# Changing a minibinder against an Hpt domain

The target was an Hpt domain-containing protein from Hyphomicrobiales.

Target sequence: MDESKFAERIARIRARFAAKLADKIQQTDAALPHMAGDGSDAVEAVATAYRQFHDVCGIGATVGFEATGRLARNLDAILVGPFRDHRGLAADELVKLKEALESLRIGARTEMQSKDSNRELAN

Starting minibinder: SSEKEIGGESPNIQKFRKILEKIAYADITDREELLKLIIELFGKEDIPIGEETEEKFRKIVDKVLEAKKEGKSPDEIIDIIYDEMIKFLD

Predicted complex (target, then binder):
Amino acid sequence: MDESKFAERIARIRARFAAKLADKIQQTDAALPHMAGDGSDAVEAVATAYRQFHDVCGIGATVGFEATGRLARNLDAILVGPFRDHRGLAADELVKLKEALESLRIGARTEMQSKDSNRELAN
Amino acid sequence: SSEKEIGGESPNIQKFRKILEKIAYADITDREELLKLIIELFGKEDIPIGEETEEKFRKIVDKVLEAKKEGKSPDEIIDIIYDEMIKFLD
């Protein structure tokens, strides 16, 4: 009973995590054009993205999405400097962030499909 | 061995289940003492600790202490902690 309840809890929590991560990836992708430069909009866009992926980095492993958490850490590593310095991204940082965001999107989908495919194969 | 992840519980989920059990079973009623335990346990899992993260942990502490005062079971407390952690992504 407790094992079944725990498994149901983890499945529910994973679904919530996946949905929230998808939203954050989409929001950050849409924000990329606004993250460069010295303007206050760029500083705030960087801060928002940093805080979001800092949390993804910390929570991913706790729900069994280790690869997703490690990929989110790559975004965290790019964003922490600009965040601490209260600045937008340099051009090379923006390129790296775009690449890291794409890697996270692909890797998260792969990891989450792998954990869902075992159940769906019973179809 | 550790390839058991396919279709089952990942090793990290089992690690965090044990961490949450330590918090839920802790005989601690002091707010700062419980916060210190949570920061220590979550720090070992490479969860970044900063001012904003510590404030989130304080919210977890408050919920856990309230649940303990209400006599909730350790399983109920674990549910509360997971629910609060996912709210960090709001």

All structures and shifts in binding described here came from computation, not from measurement.

1. The first variant, E9V/D90Y, was made on the starting binder, which served as the parent. Binder E9 only grazed target A7, while D90 formed a salt bridge with target K20. In the prediction, the pair appeared to impair binding. V9 found no lasting contact, Y90 reached K20 only through a backbone hydrogen bond, and the binder shifted. Losing the charge pair may have hurt, but the two changes were not tested separately.

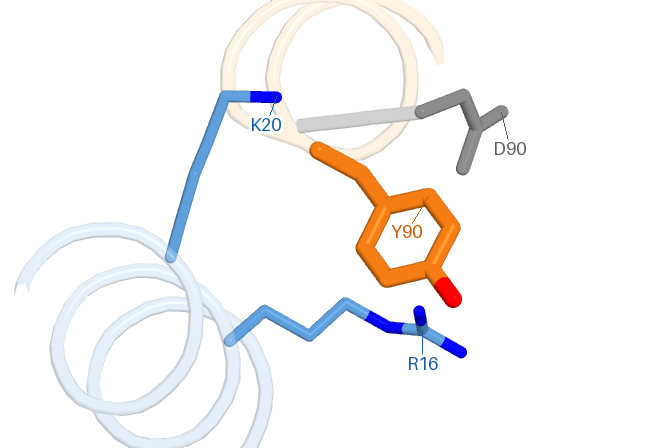
D90Y near target R16 and K20, with the old binder overlaid on the new pose, the old side chain in gray, the new one in orange and target residues in blue. Throughout, dashed lines are the polar contacts of just the one model drawn; the text counts only contacts that most of the models share.

2. I86E put an acid in the binder's fourth helix, where the isoleucine had packed against target I13, R16, F17 and K20. This variant's predicted binding was far weaker than the parent's. E86 made a salt bridge to target R12 and a backbone hydrogen bond to R16, but the packing vanished and the pose moved. In this setting, the new polar contacts apparently could not repay the lost hydrophobic contact.

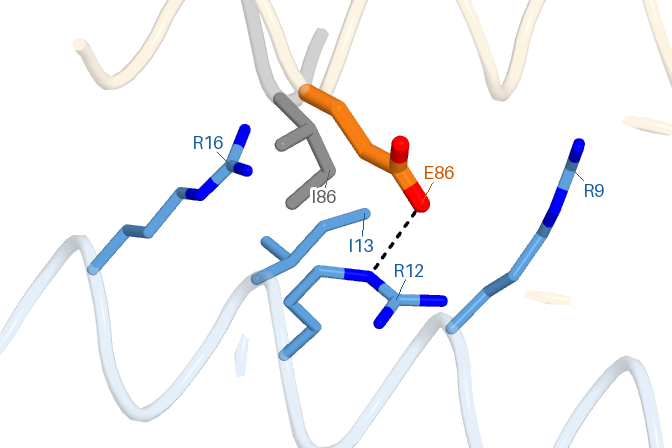
I86E with target R9, R12, I13 and R16, the old binder overlaid on the new pose.

3. D83Q neutralized a residue on the same helix that had formed a salt bridge with target R16. Predicted affinity decreased. Q83 had no steady partner, and binder Y82 lost its hydrogen bond to the backbone of target T62. A negative charge probably suited this arginine-rich stretch of the target better than an amide did.

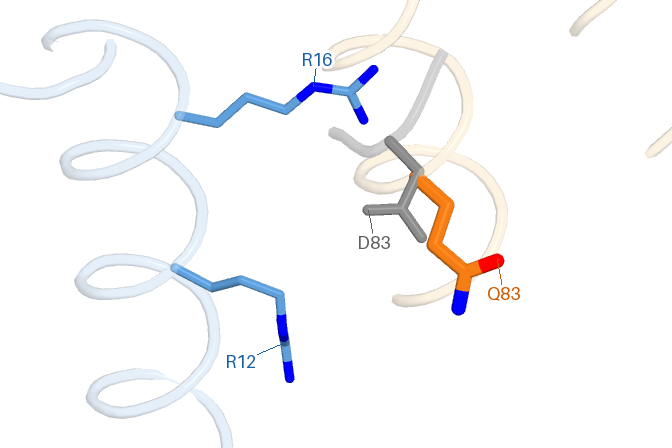
D83Q beside target R12 and R16.

4. I86Q tried a neutral polar side chain in place of the isoleucine that lay against target I13, R16, F17 and K20. With this change, the binder was predicted to bind much worse. Q86 still packed on I13 and R16 but no longer on F17 or K20, and the binder moved, breaking the bridge from its D83 to target R16. Charge alone therefore seemed not to explain the I86E result, since both replacements gave up hydrophobic contact.

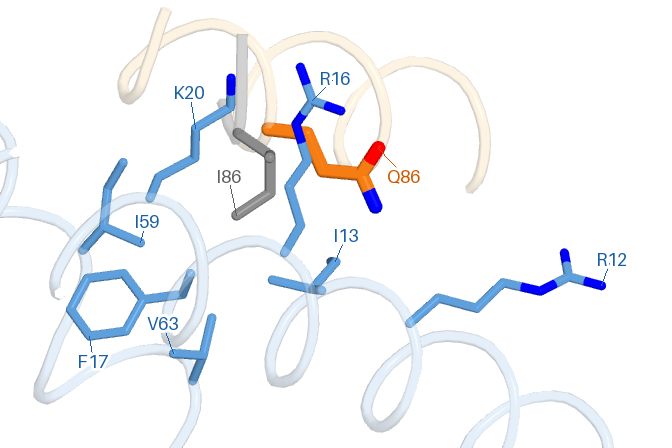
I86Q among target R12, I13, R16, F17 and K20.

5. G50I/I86E combined the glutamate at 86, again replacing the packed isoleucine, with a change at a loop glycine that had no steady target contact. The pair appeared to improve modelled binding and became the new parent. In a shifted pose, I50 packed on target Y50 and H54 and made a backbone hydrogen bond to H54. E86 bridged to target R12, packed on I13 and bonded to R16 through the backbone. Since I86E alone had fared so badly, the rescue pointed to G50I, which likely supplied a hydrophobic anchor against two aromatic rings.

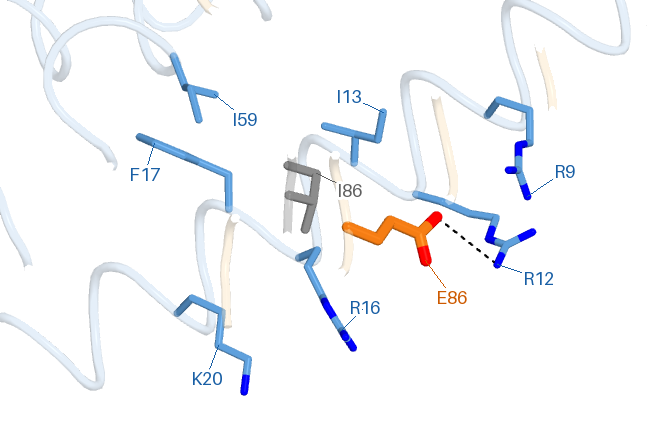
I86E with target R9, R12, I13, R16 and F17.

6. L41E/I50L changed a second-helix leucine that just brushed target T62, along with the isoleucine resting on target Y50 and H54. Computed binding was much weaker than the parent's. E41 made no steady contact, and L50 kept the packing on H54 but lost Y50 and the backbone hydrogen bond. The site may have needed isoleucine's particular branching, though the added charge at 41 could also have been costly.

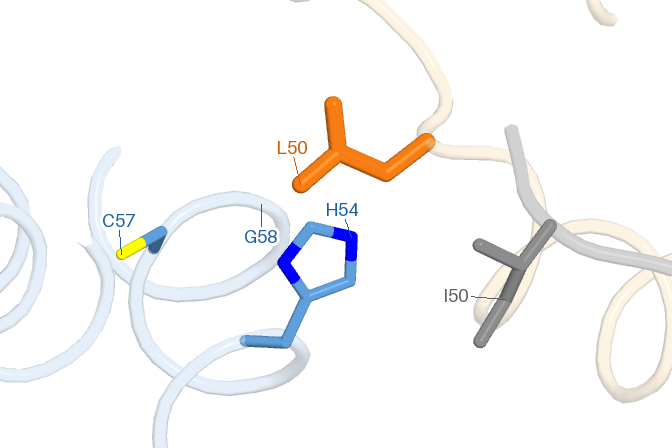
I50L near target H54, C57 and G58, the old binder overlaid on the new pose.

7. F42Q/T53V made one residue more polar and another less so. Binder F42 had packed on target I59, and T53, in the third helix, had hydrogen-bonded to target D55. Predicted affinity fell below the parent's. Q42 still touched I59, while V53 packed on target H54 with no hydroxyl to offer D55. Either the missing hydrogen bond or an amide facing a hydrophobic side chain could have accounted for the drop.

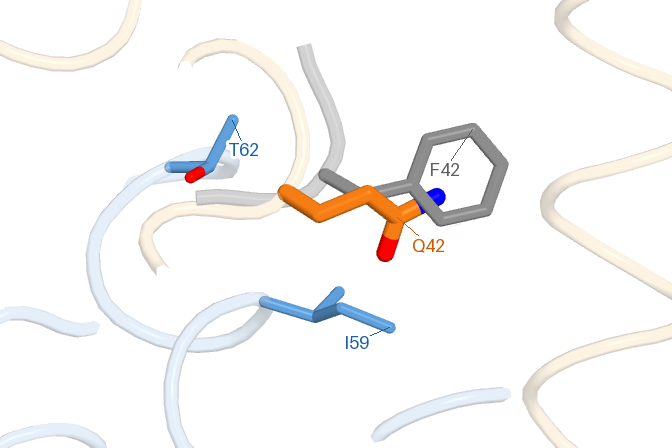
F42Q next to target I59 and T62.

8. I50N placed a small amide where the isoleucine had packed on target Y50 and H54. Once this change was made, the binder was expected to bind far worse. N50 hydrogen-bonded to both residues but packed only on H54. Hydrogen bonds that compete with water often gain little, and here they seemed a poor trade for nonpolar contact with the tyrosine.

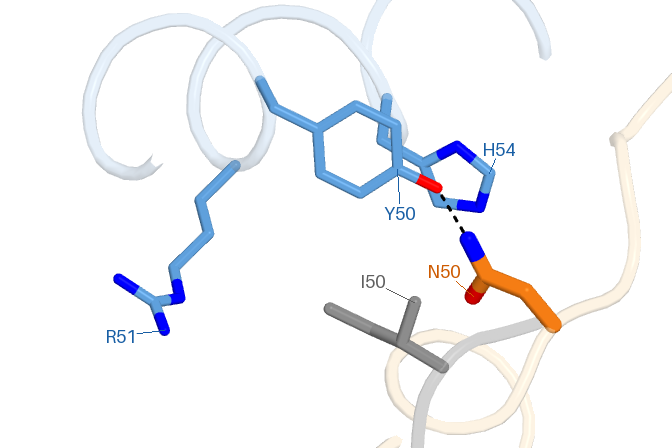
I50N facing target Y50, R51 and H54.

9. E52L replaced a third-helix glutamate that both packed against target R51 and formed a salt bridge with it. The change appeared to impair predicted binding severely. L52 merely skimmed target H54 and D55, the pose shifted, and binder F16 lost its packing on target F6 and I10. The charge pair may have helped hold the whole binder in position.

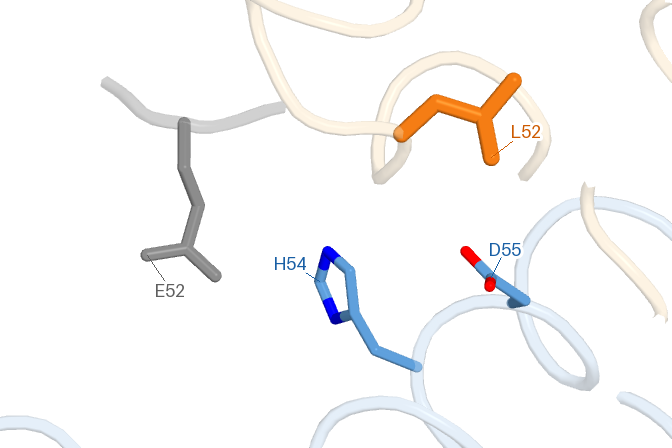
E52L near target H54 and D55, the old binder overlaid on the new pose.

10. E52D/L89M shortened the acid paired with target R51 and changed a leucine near the binder's C terminus that packed on target R16, F17 and I59. Modelled binding for this variant was far weaker than the parent's. M89 spread across target F17, K20, L21, K24, V56 and I59, but D52 scarcely reached R51. Aspartate was plausibly too short to keep the bridge. Methionine's own effect remained unknown, but its wider contact did not save the variant.

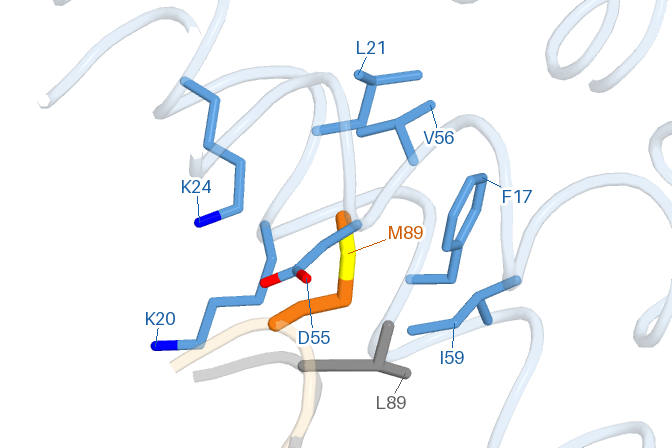
L89M among target F17, K20, L21, K24, V56 and I59.

11. G43N/T53R altered a loop glycine with a backbone hydrogen bond to target T62, and the threonine bonded to target D55. Computed affinity dropped sharply. R53 formed a salt bridge with D55 and packed on target H54, but N43 had no lasting contact and the binder moved. The loop may have relied on glycine's flexibility, or arginine may have been too bulky despite its complementary charge.

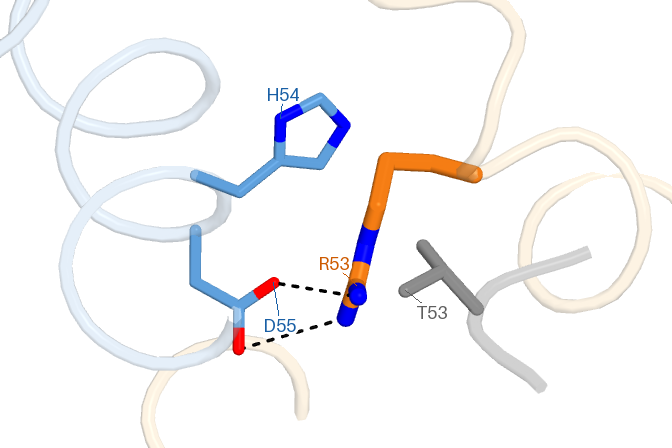
T53R beside target H54 and D55.

12. L41N changed only the leucine that lightly touched target T62. With it, the binder was predicted to bind worse. N41 gained a backbone hydrogen bond to T62, but binder F16 came off target F6 and I10, and binder N12 lost its bond to the backbone of target A61. Those losses may have outweighed the local gain.

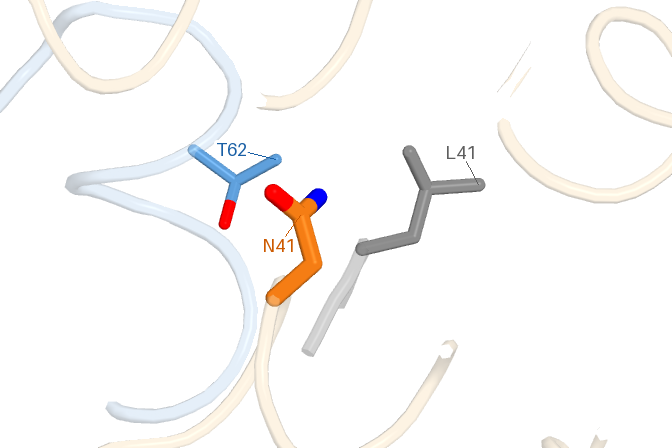
N41 of the L41N variant, shown with target T62.

13. L41Y/I49F put aromatic rings at two marginal positions, with L41 grazing target T62 and loop residue I49 grazing target H54. The pair appeared to have little effect on predicted binding, and the parent was retained. Y41 packed on T62 and made a backbone hydrogen bond to it, while F49 only brushed target H54 and R84. Binder F16 again left target F6 and I10, so gains and losses may have cancelled.

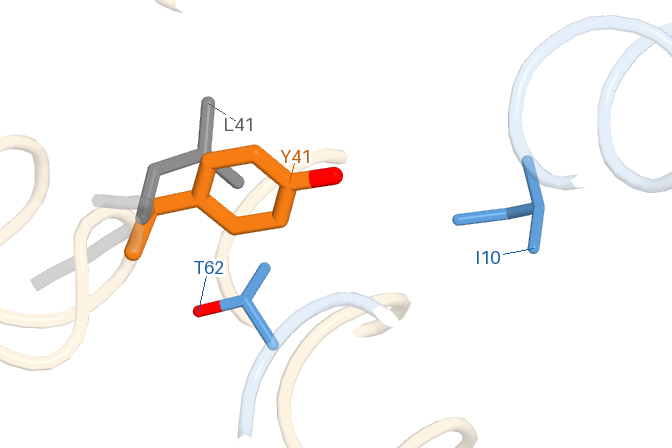
L41Y with target I10 and T62.

14. E52G removed the side chain that paired with target R51. Predicted binding was much weaker than the parent's. G52 hardly touched target H54 and D55, and the pose shifted. Glycine can also destabilize a helix, but the feature shared with the leucine and aspartate variants was the missing R51 bridge, making that the likeliest explanation.

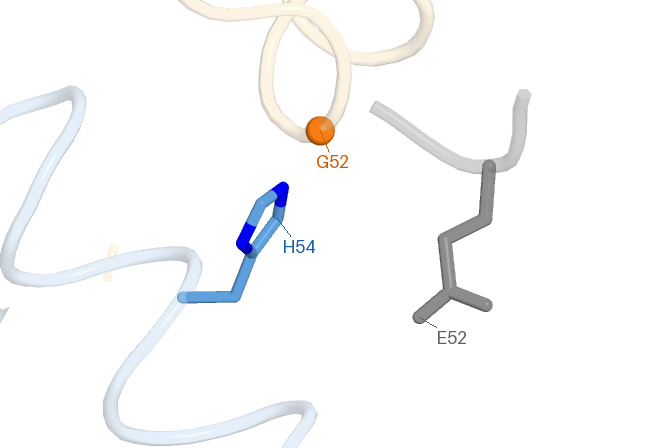
E52G near target H54, the old binder overlaid on the new pose.

15. K44F replaced a loop lysine that had packed on target D55 and hydrogen-bonded to the backbone of H54 and D55. Predicted affinity increased, and the change was carried into a new parent. F44 packed on target H54, D55 and G58, while binder L89 gained contact with target K20 and K24. Because glycine has no side chain, G58 probably left an open patch of helix that a flat ring covered better than a flexible lysine.

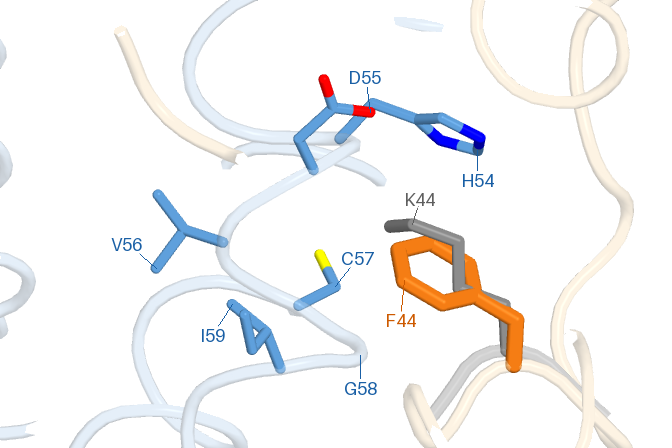
K44F against target H54, D55, C57 and G58.

16. I13M/D90E made two conservative swaps. Binder I13, in the first helix, had packed on target F6 and V63, and D90 now bridged to target R16. The binder was expected to bind about equally well with them, so the parent stayed. M13 packed on target F6 and I10, and E90 kept the bridge. Each replacement preserved the original kind of interaction, which likely explained the tolerance.

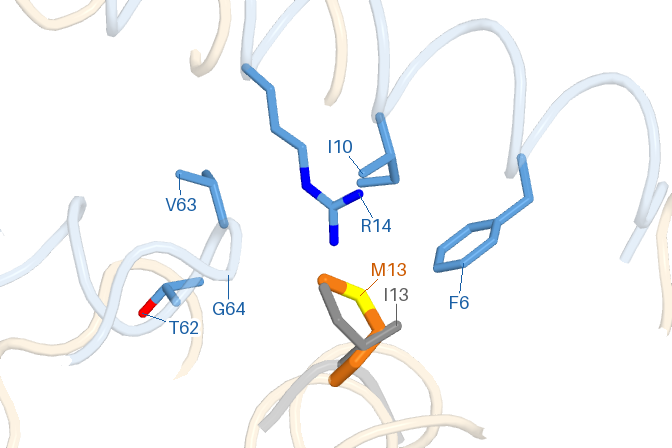
Binder I13M among target F6, I10, V63 and G64.

17. G43Y/I50Q changed the glycine bonded to target T62 and the isoleucine on target Y50 and H54. Together they appeared to impair modelled binding greatly. Y43 packed on target G58, A61 and T62 and made a backbone hydrogen bond to R73, while Q50 kept the isoleucine's contacts and added target F83. These contacts did not explain the decline. Binder F42 and P48 did lose backbone hydrogen bonds to the target, which hinted at a distorted loop.

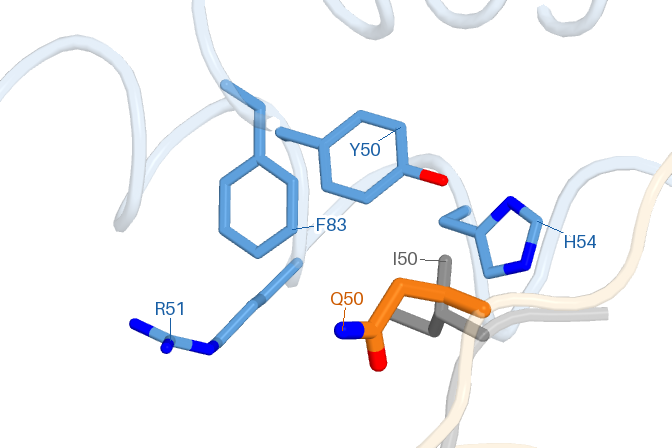
I50Q with target Y50, R51, H54 and F83.

18. F44L/K56W replaced the ring lying on target H54, D55 and G58, and a third-helix lysine that formed a salt bridge with D55. This variant's computed binding was weaker than the parent's. L44 only skimmed target H54, C57 and G58, and W56 found no steady partner. Both the flat contact and the charge pair were gone, and either loss could have been responsible.

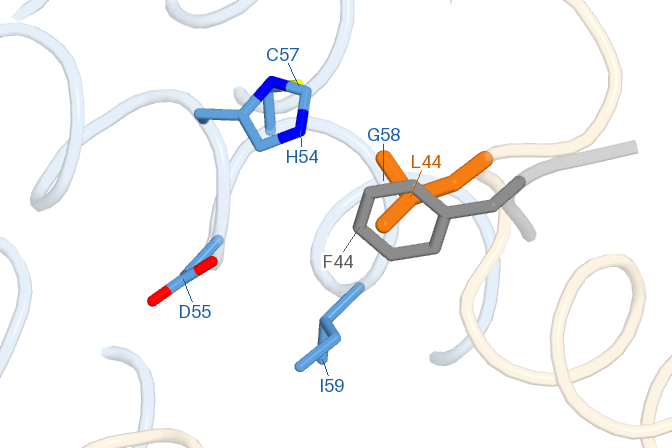
F44L near target H54, D55, C57 and G58.

The best design overall was variant 15, carrying K44F/G50I/I86E. It was predicted to bind far better than the starting binder, with a confidently modelled interface.

Final minibinder: SSEKEIGGESPNIQKFRKILEKIAYADITDREELLKLIIELFGFEDIPIIEETEEKFRKIVDKVLEAKKEGKSPDEIIDIIYDEMEKFLD

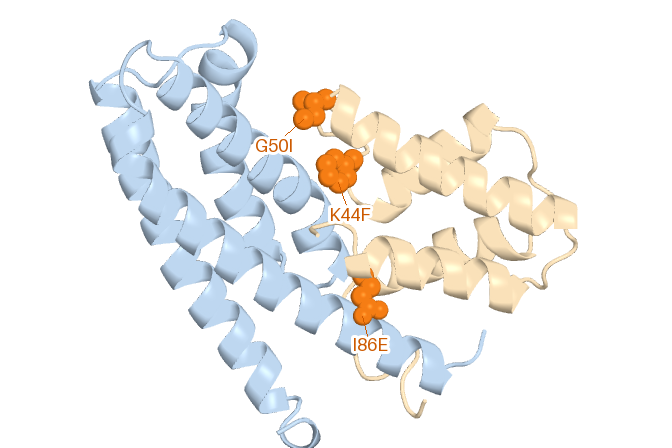
The final complex, with the target in pale blue, the binder in pale orange and the side chains that differ from the start as orange spheres.

Against this target, the predictions favored nonpolar cover along the helix running from Y50 to T62: isoleucine at binder position 50 on target Y50 and H54, and phenylalanine at 44 over target H54, D55 and G58. They also favored glutamate at 52, long enough to reach target R51. The best design kept glycine at 43 and phenylalanine at 42, with T53 and K56 bonding to target D55, although these were only changed in pairs.

Elsewhere in that model, binder I13 and F16 covered target F6, and L89 sat among target F17, V56 and I59. The acids at binder 79, 83, 86 and 90 met the target's basic K5, R9, R12 and R16. Glutamate at 86 was favored only alongside I50, and was never shown to beat isoleucine there. The predictions argued against removing the acid at 52 or 83, putting a polar residue at 50, or trading hydrophobic packing for polar contacts without a new anchor elsewhere.